# Designing an antibody against a DUF3618 protein

The target is a DUF3618 domain-containing protein from Streptomycetaceae, possibly one domain of a longer chain. The site is a helical surface rich in charged side chains, and the binder is an antibody Fv.

Target: MVDAVGEAERQVRENALPKARDSARERVPEKEEAALLGALAGLVESIGELAGAVGGRVTNRGTARTYTGAGRRLRSEAGNLRGDEDETAARSR

Starting antibody: VH: QVQLVQSGAEVKKPGASVKVSCKASGYTFTRYYINWVRQAPGQGLEWMGEISPKYDITYYDEKFQGRVTMTRDTSISTAYMELSRLRSDDTAVYYCARPRGGGDTALEYWGQGTTVTVSS VL: DIQMTQSPSFLSASVGDRVTITCRASQSISNYLAWYQQKPEKAPKRLIYKASTLQSGVPSRFSGSGSGTEFTLTISSLQPEDFATYYCQQSWGDPLTFGQGTKLEIK

Here is the predicted structure of the unmutated complex.
Amino acid sequence: MVDAVGEAERQVRENALPKARDSARERVPEKEEAALLGALAGLVESIGELAGAVGGRVTNRGTARTYTGAGRRLRSEAGNLRGDEDETAARSR
Amino acid sequence: QVQLVQSGAEVKKPGASVKVSCKASGYTFTRYYINWVRQAPGQGLEWMGEISPKYDITYYDEKFQGRVTMTRDTSISTAYMELSRLRSDDTAVYYCARPRGGGDTALEYWGQGTTVTVSS
Amino acid sequence: DIQMTQSPSFLSASVGDRVTITCRASQSISNYLAWYQQKPEKAPKRLIYKASTLQSGVPSRFSGSGSGTEFTLTISSLQPEDFATYYCQQSWGDPLTFGQGTKLEIK
């Protein structure tokens, strides 16, 4: 588990982030913009799920709650990032 | 639209188990956690835990750890909460609920509730 | 656990009155607070989320304010249908916790 989490962090830090900074001089093509932003929201959601799952395996009760609470808030933020998706379908339909 | 429809009232003896169902419709079932909340007669609301229907991952309030099991069946868009070793103070209305999403962590959609009565 | 304390626990008021219910959190919860109305034998109905955002379909006489540890629900002109119990709920921490409730009776 620690190794898997560490690898995910390395991919963001050493791969995704440098590529995002290099391509900051070039505009993302409009047709690809929605997919990229959706992928970013999905990543945030997955990190929230991971935080909750890891928190469920931590022995210290206070630490466990910190991670599960943060996980819920990250899942919520992913929904916020998707704001133009019909996350509020009940209001609209 | 969004609906959460729960199974009917139950009467149980101490020591038994109860399993409440919550059938979801009007949205993509796997997209949102299902939460379970109970309310004893004349009392306030008590959160019990939540389940991710997509990943089958559960988080329980420690007060219920070891007695509660939350499950789901994605083929019929249904979540379940099972409470074991029932005591008289488990007499309550049990609700399933779902958050709105969109950056909101509180619960918006609620089932109609399932009354569970535990008496000797 | 984050404790949510409501006041008053019981309130009696007349139609047309302005009613204020307060909720205090035992630690900062930012704006992660919702208000619910519950009538007898019914599920809770959400009125306010994110401390001050009015739920769609809820009358504008309901409003919420506050952040951090102190929050208020205000009914600007009480109507007969507002007889209910009101709960606040924090969603910042784990577990989710509710206030003990405020029972509002209309004279």
């Amino acid at each position: 588990m620690v190794d898997a989490v560490g690898e995910a962090e390395r991919q963001v830090r050493e791969n995704a982030l440098p590529k995002a900074r290099d391509s900051a001089r070039e505009r993302v093509p409009e047709k690809e913009e929605a997919a990229l932003l959706g992928a970013l929201a999905g990543l945030v959601e997955s990190i929230g799920e991971l935080a909750g799952a890891v928190g469920g395996r931590v022995t210290n009760r206070g630490t466990a709650r910190t991670y599960t609470g943060a996980g819920r808030r990250l899942r919520s933020e992913a929904g916020n990032l998707r704001g133009d998706e019909d996350e509020t379908a009940a209001r609209s339909r | 639209q969004v609906q959460l429809v729960q199974s009917g009232a139950e009467v149980k003896k101490p020591g038994a188990s109860v399993k409440v169902s919550c059938k979801a419709s009007g949205y993509t079932f796997t997209r949102y956690y299902i939460n379970w909340v109970r309310q004893a007669p004349g009392q306030g609301l008590e959160w019990m835990g939540e389940i991710s229907p997509k990943y089958d991952i559960t988080y329980y309030d420690e007060k219920f750890q070891g007695r509660v099991t939350m499950t789901r069946d994605t083929s019929i868009s249904t979540a379940y909460m099972e409470l074991s070793r029932l005591r008289s103070d488990d007499t309550a209305v049990y609700y399933c609920a779902r958050p709105r999403g969109g950056g909101d962590t509180a619960l918006e959609y609620w089932g109609q509730g399932t009354t569970v009565t535990v008496s000797s | 656990d984050i404790q949510m304390t409501q006041s008053p626990s019981f309130l009696s008021a007349s139609v047309g009155d302005r009613v204020t219910i307060t909720c205090r959190a035992s630690q900062s919860i930012s704006n992660y607070l919702a208000w619910y109305q519950q009538k007898p034998e019914k599920a809770p109905k959400r009125l306010i989320y994110k401390a001050s955002t009015l739920q769609s379909g809820v009358p504008s006489r309901f409003s919420g304010s506050g952040s951090g540890t102190e929050f208020t629900l205000t009914i600007s002109s009480l109507q007969p249908e507002d007889f209910a119990t009101y709960y606040c709920q924090q969603s910042w921490g784990d577990p989710l916790t509710f206030g003990q409730g405020t029972k509002l009776e209309i004279k």

All structures and binding outcomes here come from computation rather than experiment. Numbering runs sequentially along each chain. Antibody residues are marked heavy-chain or light-chain, and the rest belong to the target.

1. Heavy-chain E50L, S52K and Y55W with light-chain D94E are predicted to bind far worse than the start. Heavy-chain Glu50 originally forms salt bridges with target Arg72 and Arg75, which leucine cannot do. That is a plausible cost, but the mutant has no reliable pose to confirm it.

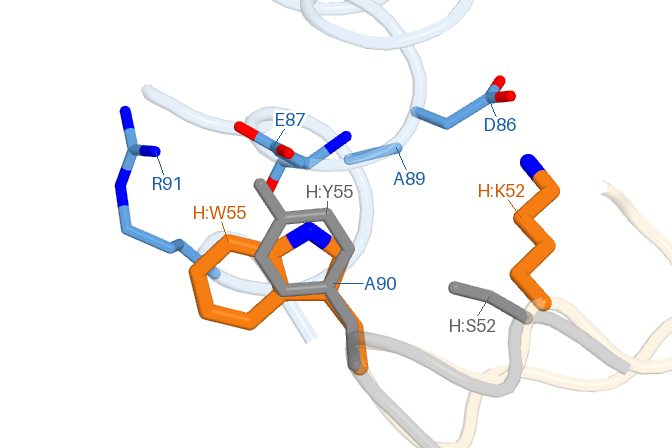
Heavy-chain Y55W and S52K are overlaid near target Asp86 and Glu87, with old side chains gray, new ones orange and target residues blue. Each close-up shows one of several predicted models, with close polar atoms joined by dashes; only those that persist from model to model count as bonds in the text.

2. Heavy-chain R31H, Y33W and G103N with light-chain L96A rank lower. In the starting design, heavy-chain Tyr33 hydrogen-bonds to target Glu49, and light-chain Leu96 rests against target Arg72. Tryptophan lacks the hydroxyl and alanine has less reach, so both contacts may suffer, though the new pose is uncertain.

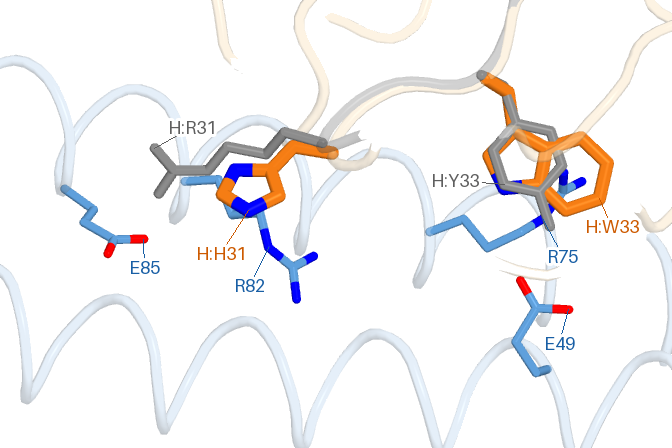
Heavy-chain R31H and Y33W appear with target Glu49, Arg75 and Arg82.

3. With heavy-chain S52G and Y59N plus light-chain S91R, computed binding goes down. The mutant cannot be placed with confidence, but it gives up a ring lying against target Gly52 and Thr68, and may bring unwelcome positive charge near target Arg72.

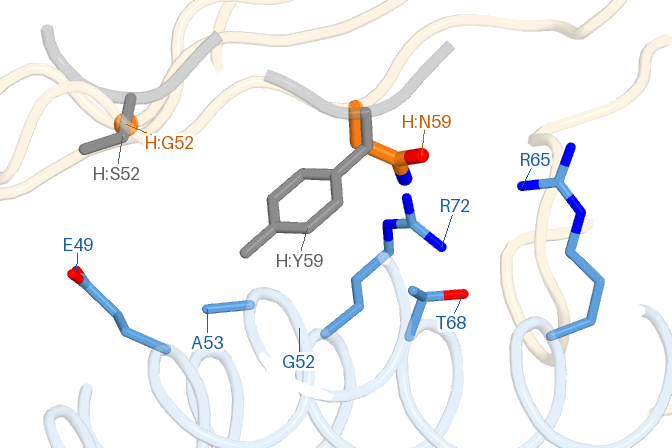
Heavy-chain Y59N and S52G appear with target Glu49, Gly52 and Thr68.

4. Heavy-chain R100Y alone ranks about the same. The arginine has no lasting target contact, whereas the tyrosine leans on target Glu85 and hydrogen-bonds to its backbone. The added contacts bring no clear benefit, and the mutation is not kept.

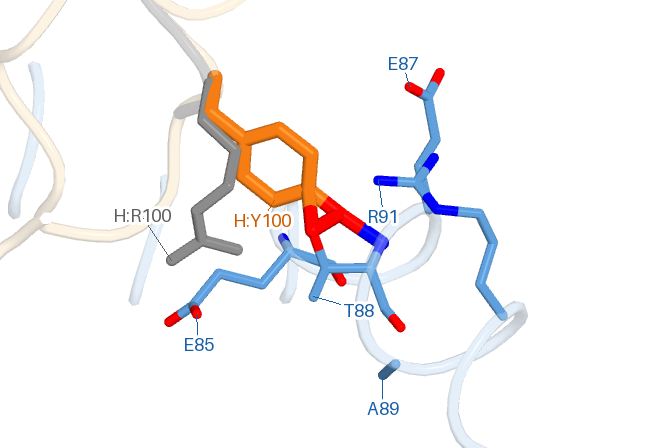
Heavy-chain R100Y is shown with target Glu85 and Glu87.

5. Heavy-chain D104N with light-chain N31D and W92F leaves computed binding essentially unchanged. The pose shifts: light-chain Tyr32 and Lys50 gain polar contacts with target Glu77, while the heavy chain loses backbone hydrogen bonds to target Ser76. Gains and losses may cancel.

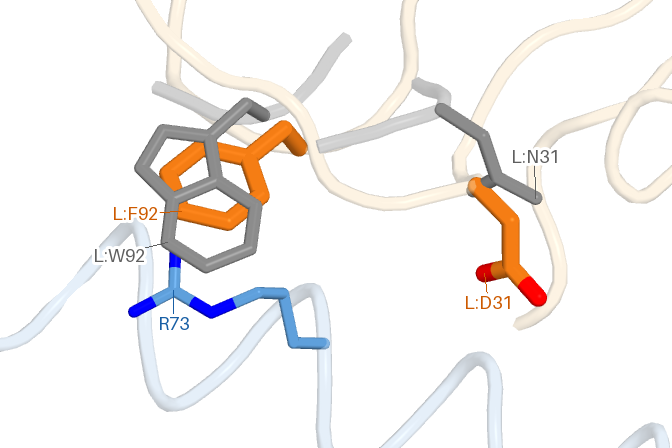
Light-chain W92F and N31D appear with target Arg73.

6. Light-chain W92F by itself ranks level with the start. Either ring lies against target Arg73, and the backbone hydrogen bond to that residue survives, suggesting that the smaller aromatic is enough.

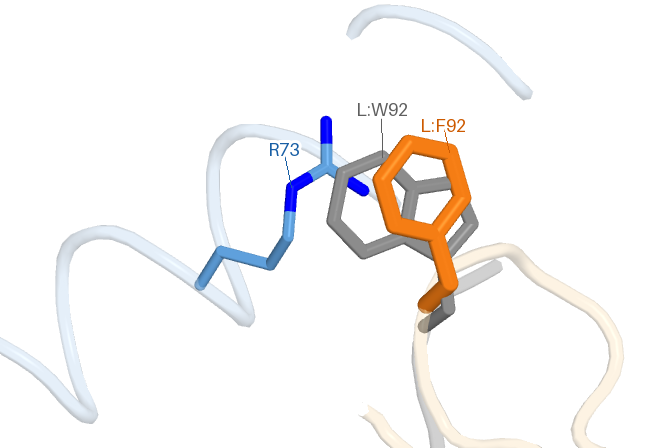
Light-chain W92F is shown with target Arg73.

7. Heavy-chain Y55G with light-chain W92P and L96D is predicted to destabilize the complex. The new aspartate forms a salt bridge with target Arg72, but the pose moves and heavy-chain positions 33 and 55 both lose hold of target Glu49, perhaps outweighing that gain. The start remains the running best.

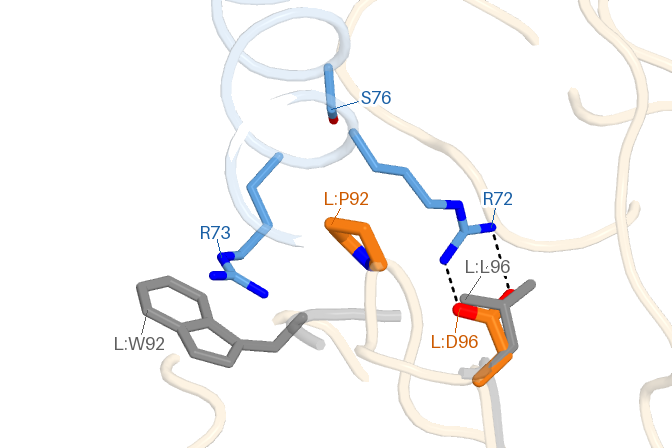
Light-chain W92P and L96D appear with target Arg72 and Arg73.

8. Heavy-chain P99T, R100Y and A106K with light-chain W92F are predicted to bind better, making this the running best. None of the three replaced heavy-chain CDR-H3 residues holds the target steadily. Now heavy-chain Tyr100 covers target Gly79, where the absent side chain leaves room for a ring, and heavy-chain Lys106 grazes target Asn80. In the shifted pose, heavy-chain Arg31 and Tyr32 engage target Asp86, while heavy-chain Tyr59 leaves its old partners. R100Y and W92F are each neutral alone, so the gain probably needs the other mutations or the combination.

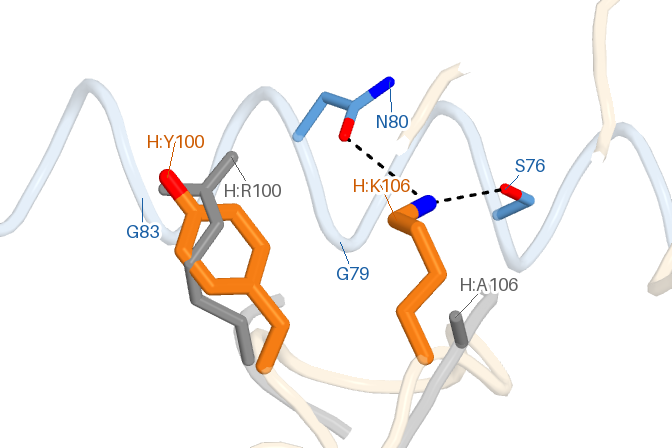
Heavy-chain R100Y and A106K appear with target Gly79, Asn80 and Gly83.

9. With light-chain G93D, computed binding goes up, and the mutation is carried forward. The glycine only brushes target Arg72, but the aspartate forms salt bridges with target Arg65 and Arg73. Placing one acid between two arginines likely explains the gain, even though heavy-chain Glu50 loses its bridge to target Arg75.

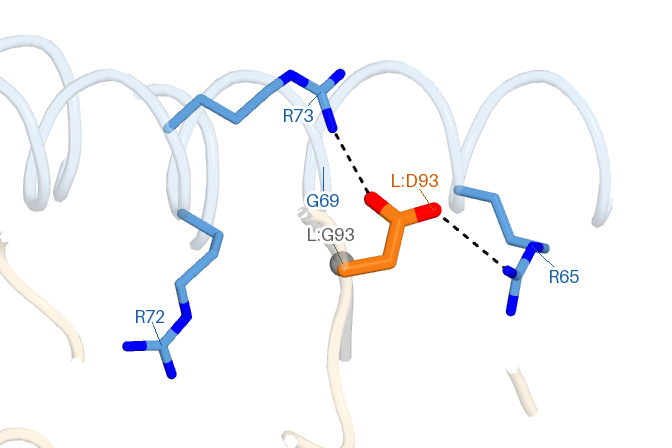
Light-chain G93D is shown with target Arg65, Arg72 and Arg73.

10. Heavy-chain Y32F and G103R with light-chain Y49E and L96D rank far lower. Phenylalanine lacks the hydroxyl for bonding to target Asp86, and arginine may crowd the spot where the glycine backbone bonds to target Ser76 and Asn80. Without a dependable pose, both explanations are tentative.

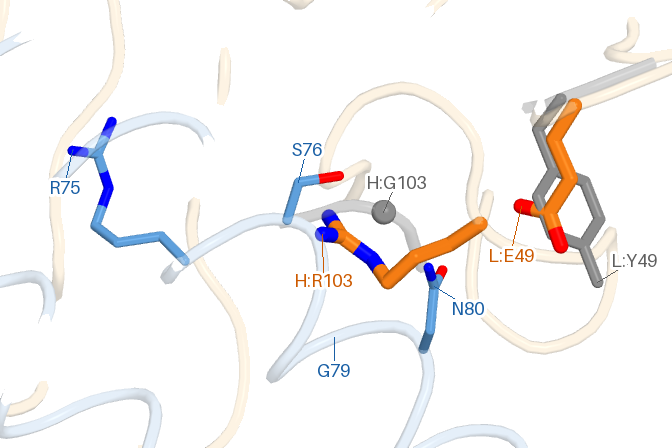
Heavy-chain G103R and light-chain Y49E appear with target Ser76 and Asn80.

11. Heavy-chain R31L and Y33Q with light-chain D94Q are predicted to bind much worse. In the running best, heavy-chain Arg31 pairs with target Glu85 and Asp86, and light-chain Asp94 with target Arg72. Removing both charges, along with a ring against target Arg75, probably strips away several anchors, although no trustworthy pose emerges.

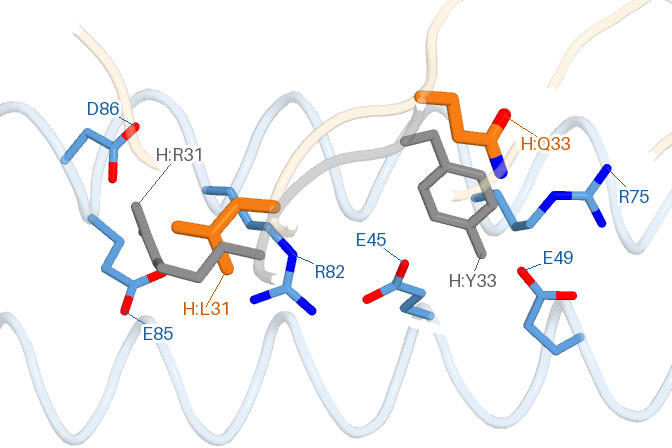
Heavy-chain R31L and Y33Q appear with target Glu49, Arg75, Glu85 and Asp86.

12. Heavy-chain Y32S, K54G and D104Y send computed binding sharply down. The new arrangement is unresolved, but serine may be too short to inherit the tyrosine's hydrogen bond to target Asp86, and glycine cannot replace the lysine's salt bridge to target Glu45.

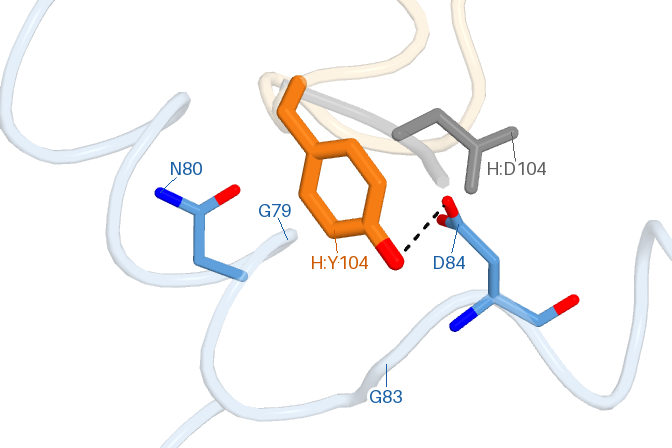
Heavy-chain D104Y is shown with target Gly79 and Asn80.

13. Heavy-chain Y55F and G102L with light-chain D93R rank lower. The phenylalanine still meets target Glu45 and Glu49 but no longer Ser46, and the leucine finds no steady partner. The charge reversal removes the salt bridges to target Arg65 and Arg73, making it a likely contributor.

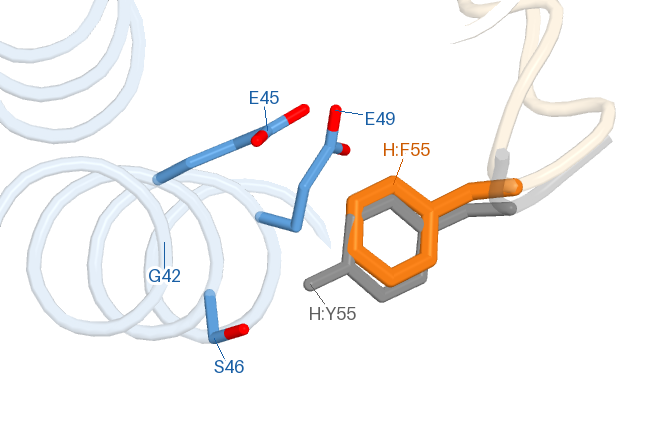
Heavy-chain Y55F is shown with target Glu45, Ser46 and Glu49.

14. Heavy-chain D56N, D104N and L107M are predicted to stabilize the complex, and all three join the running best. Heavy-chain position 104 only skims the target before and after, and the other two make no lasting contact. Nearby, heavy-chain Thr105 settles against target Ser76 and Gly79. A subtle loop adjustment or the removal of two negative charges may help, but the mutated residues' own contacts do not explain the result.

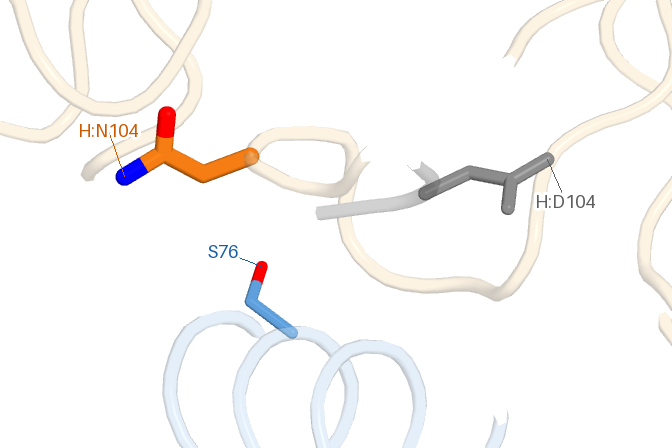
Heavy-chain D104N is shown with target Ser76.

15. Light-chain L96Y alone is predicted to bind far worse. Leucine sits against target Arg72, whereas tyrosine makes no stable target contact. Heavy-chain Glu50 and Lys54 also lose their salt bridges to target Arg72 and Glu45, respectively. The bulkier ring seems to fit poorly and disturb the wider interface.

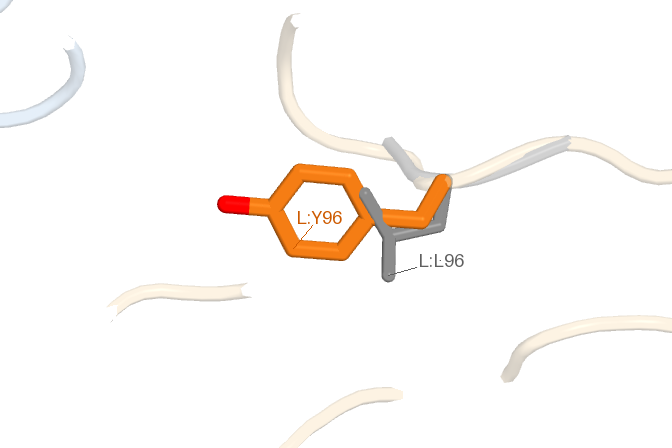
Light-chain L96Y is shown with no target residue close enough to draw.

16. With heavy-chain Y100R, N104D and M107L plus light-chain F92Y, computed binding falls. Heavy-chain Tyr100 spans target Gly79, Arg82, Gly83 and Asp86. Arginine covers only the first two, though it forms a salt bridge with target Asp86. The light-chain ring keeps its contacts, but heavy-chain Lys54 loses its bridge to target Glu45. Reduced packing may matter, yet no single mutation can be blamed.

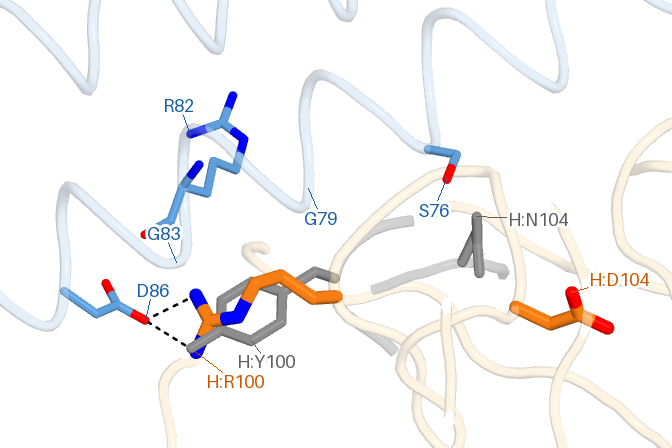
Heavy-chain Y100R and N104D appear with target Gly79, Arg82 and Asp86.

The overall best comes from trial 14. It carries heavy-chain D56N, P99T, R100Y, D104N, A106K and L107M with light-chain W92F and G93D. It is predicted to bind far better than the start, and its interface is modelled with moderate confidence.

Final antibody: VH: QVQLVQSGAEVKKPGASVKVSCKASGYTFTRYYINWVRQAPGQGLEWMGEISPKYNITYYDEKFQGRVTMTRDTSISTAYMELSRLRSDDTAVYYCARTYGGGNTKMEYWGQGTTVTVSS VL: DIQMTQSPSFLSASVGDRVTITCRASQSISNYLAWYQQKPEKAPKRLIYKASTLQSGVPSRFSGSGSGTEFTLTISSLQPEDFATYYCQQSFDDPLTFGQGTKLEIK

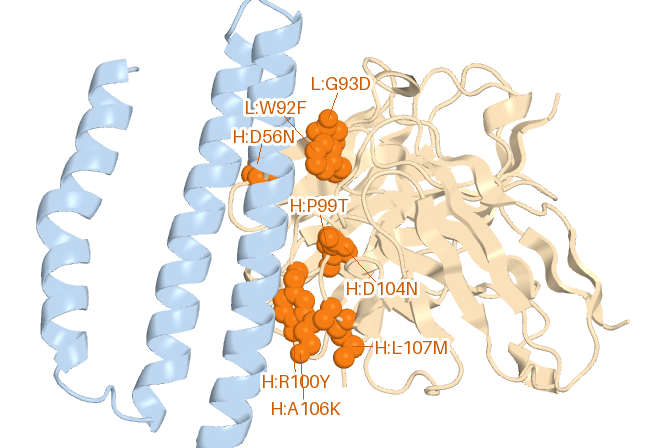
The whole final complex shows the target in pale blue and the antibody in pale orange, with side chains that differ from the start as orange spheres.

The predictions favor a binder that matches this target's charges patch by patch. Target Arg65, Arg72 and Arg73 call for acids at heavy-chain 50 and light-chain 93 and 94, with light-chain Asp93 the only gain traced to a single mutation. The target's acids pair with bases: Glu45 with heavy-chain Lys54, Glu85 and Asp86 with heavy-chain Arg31, and Glu87 with heavy-chain Lys106.

They also favor heavy-chain tyrosines for packing and hydrogen bonding, at 33, 55 and 59 around target Glu49, and at 32 and 100 by target Asp86. Light-chain 92 accepts phenylalanine or tryptophan against target Arg73, while light-chain 96 does best as leucine against target Arg72.

The clearest thing to avoid is tyrosine at light-chain 96. Combined mutations also argue, less directly, against removing the paired charges, placing arginine beside the target's arginines, and replacing the heavy-chain glycines at 102 and 103 with larger residues.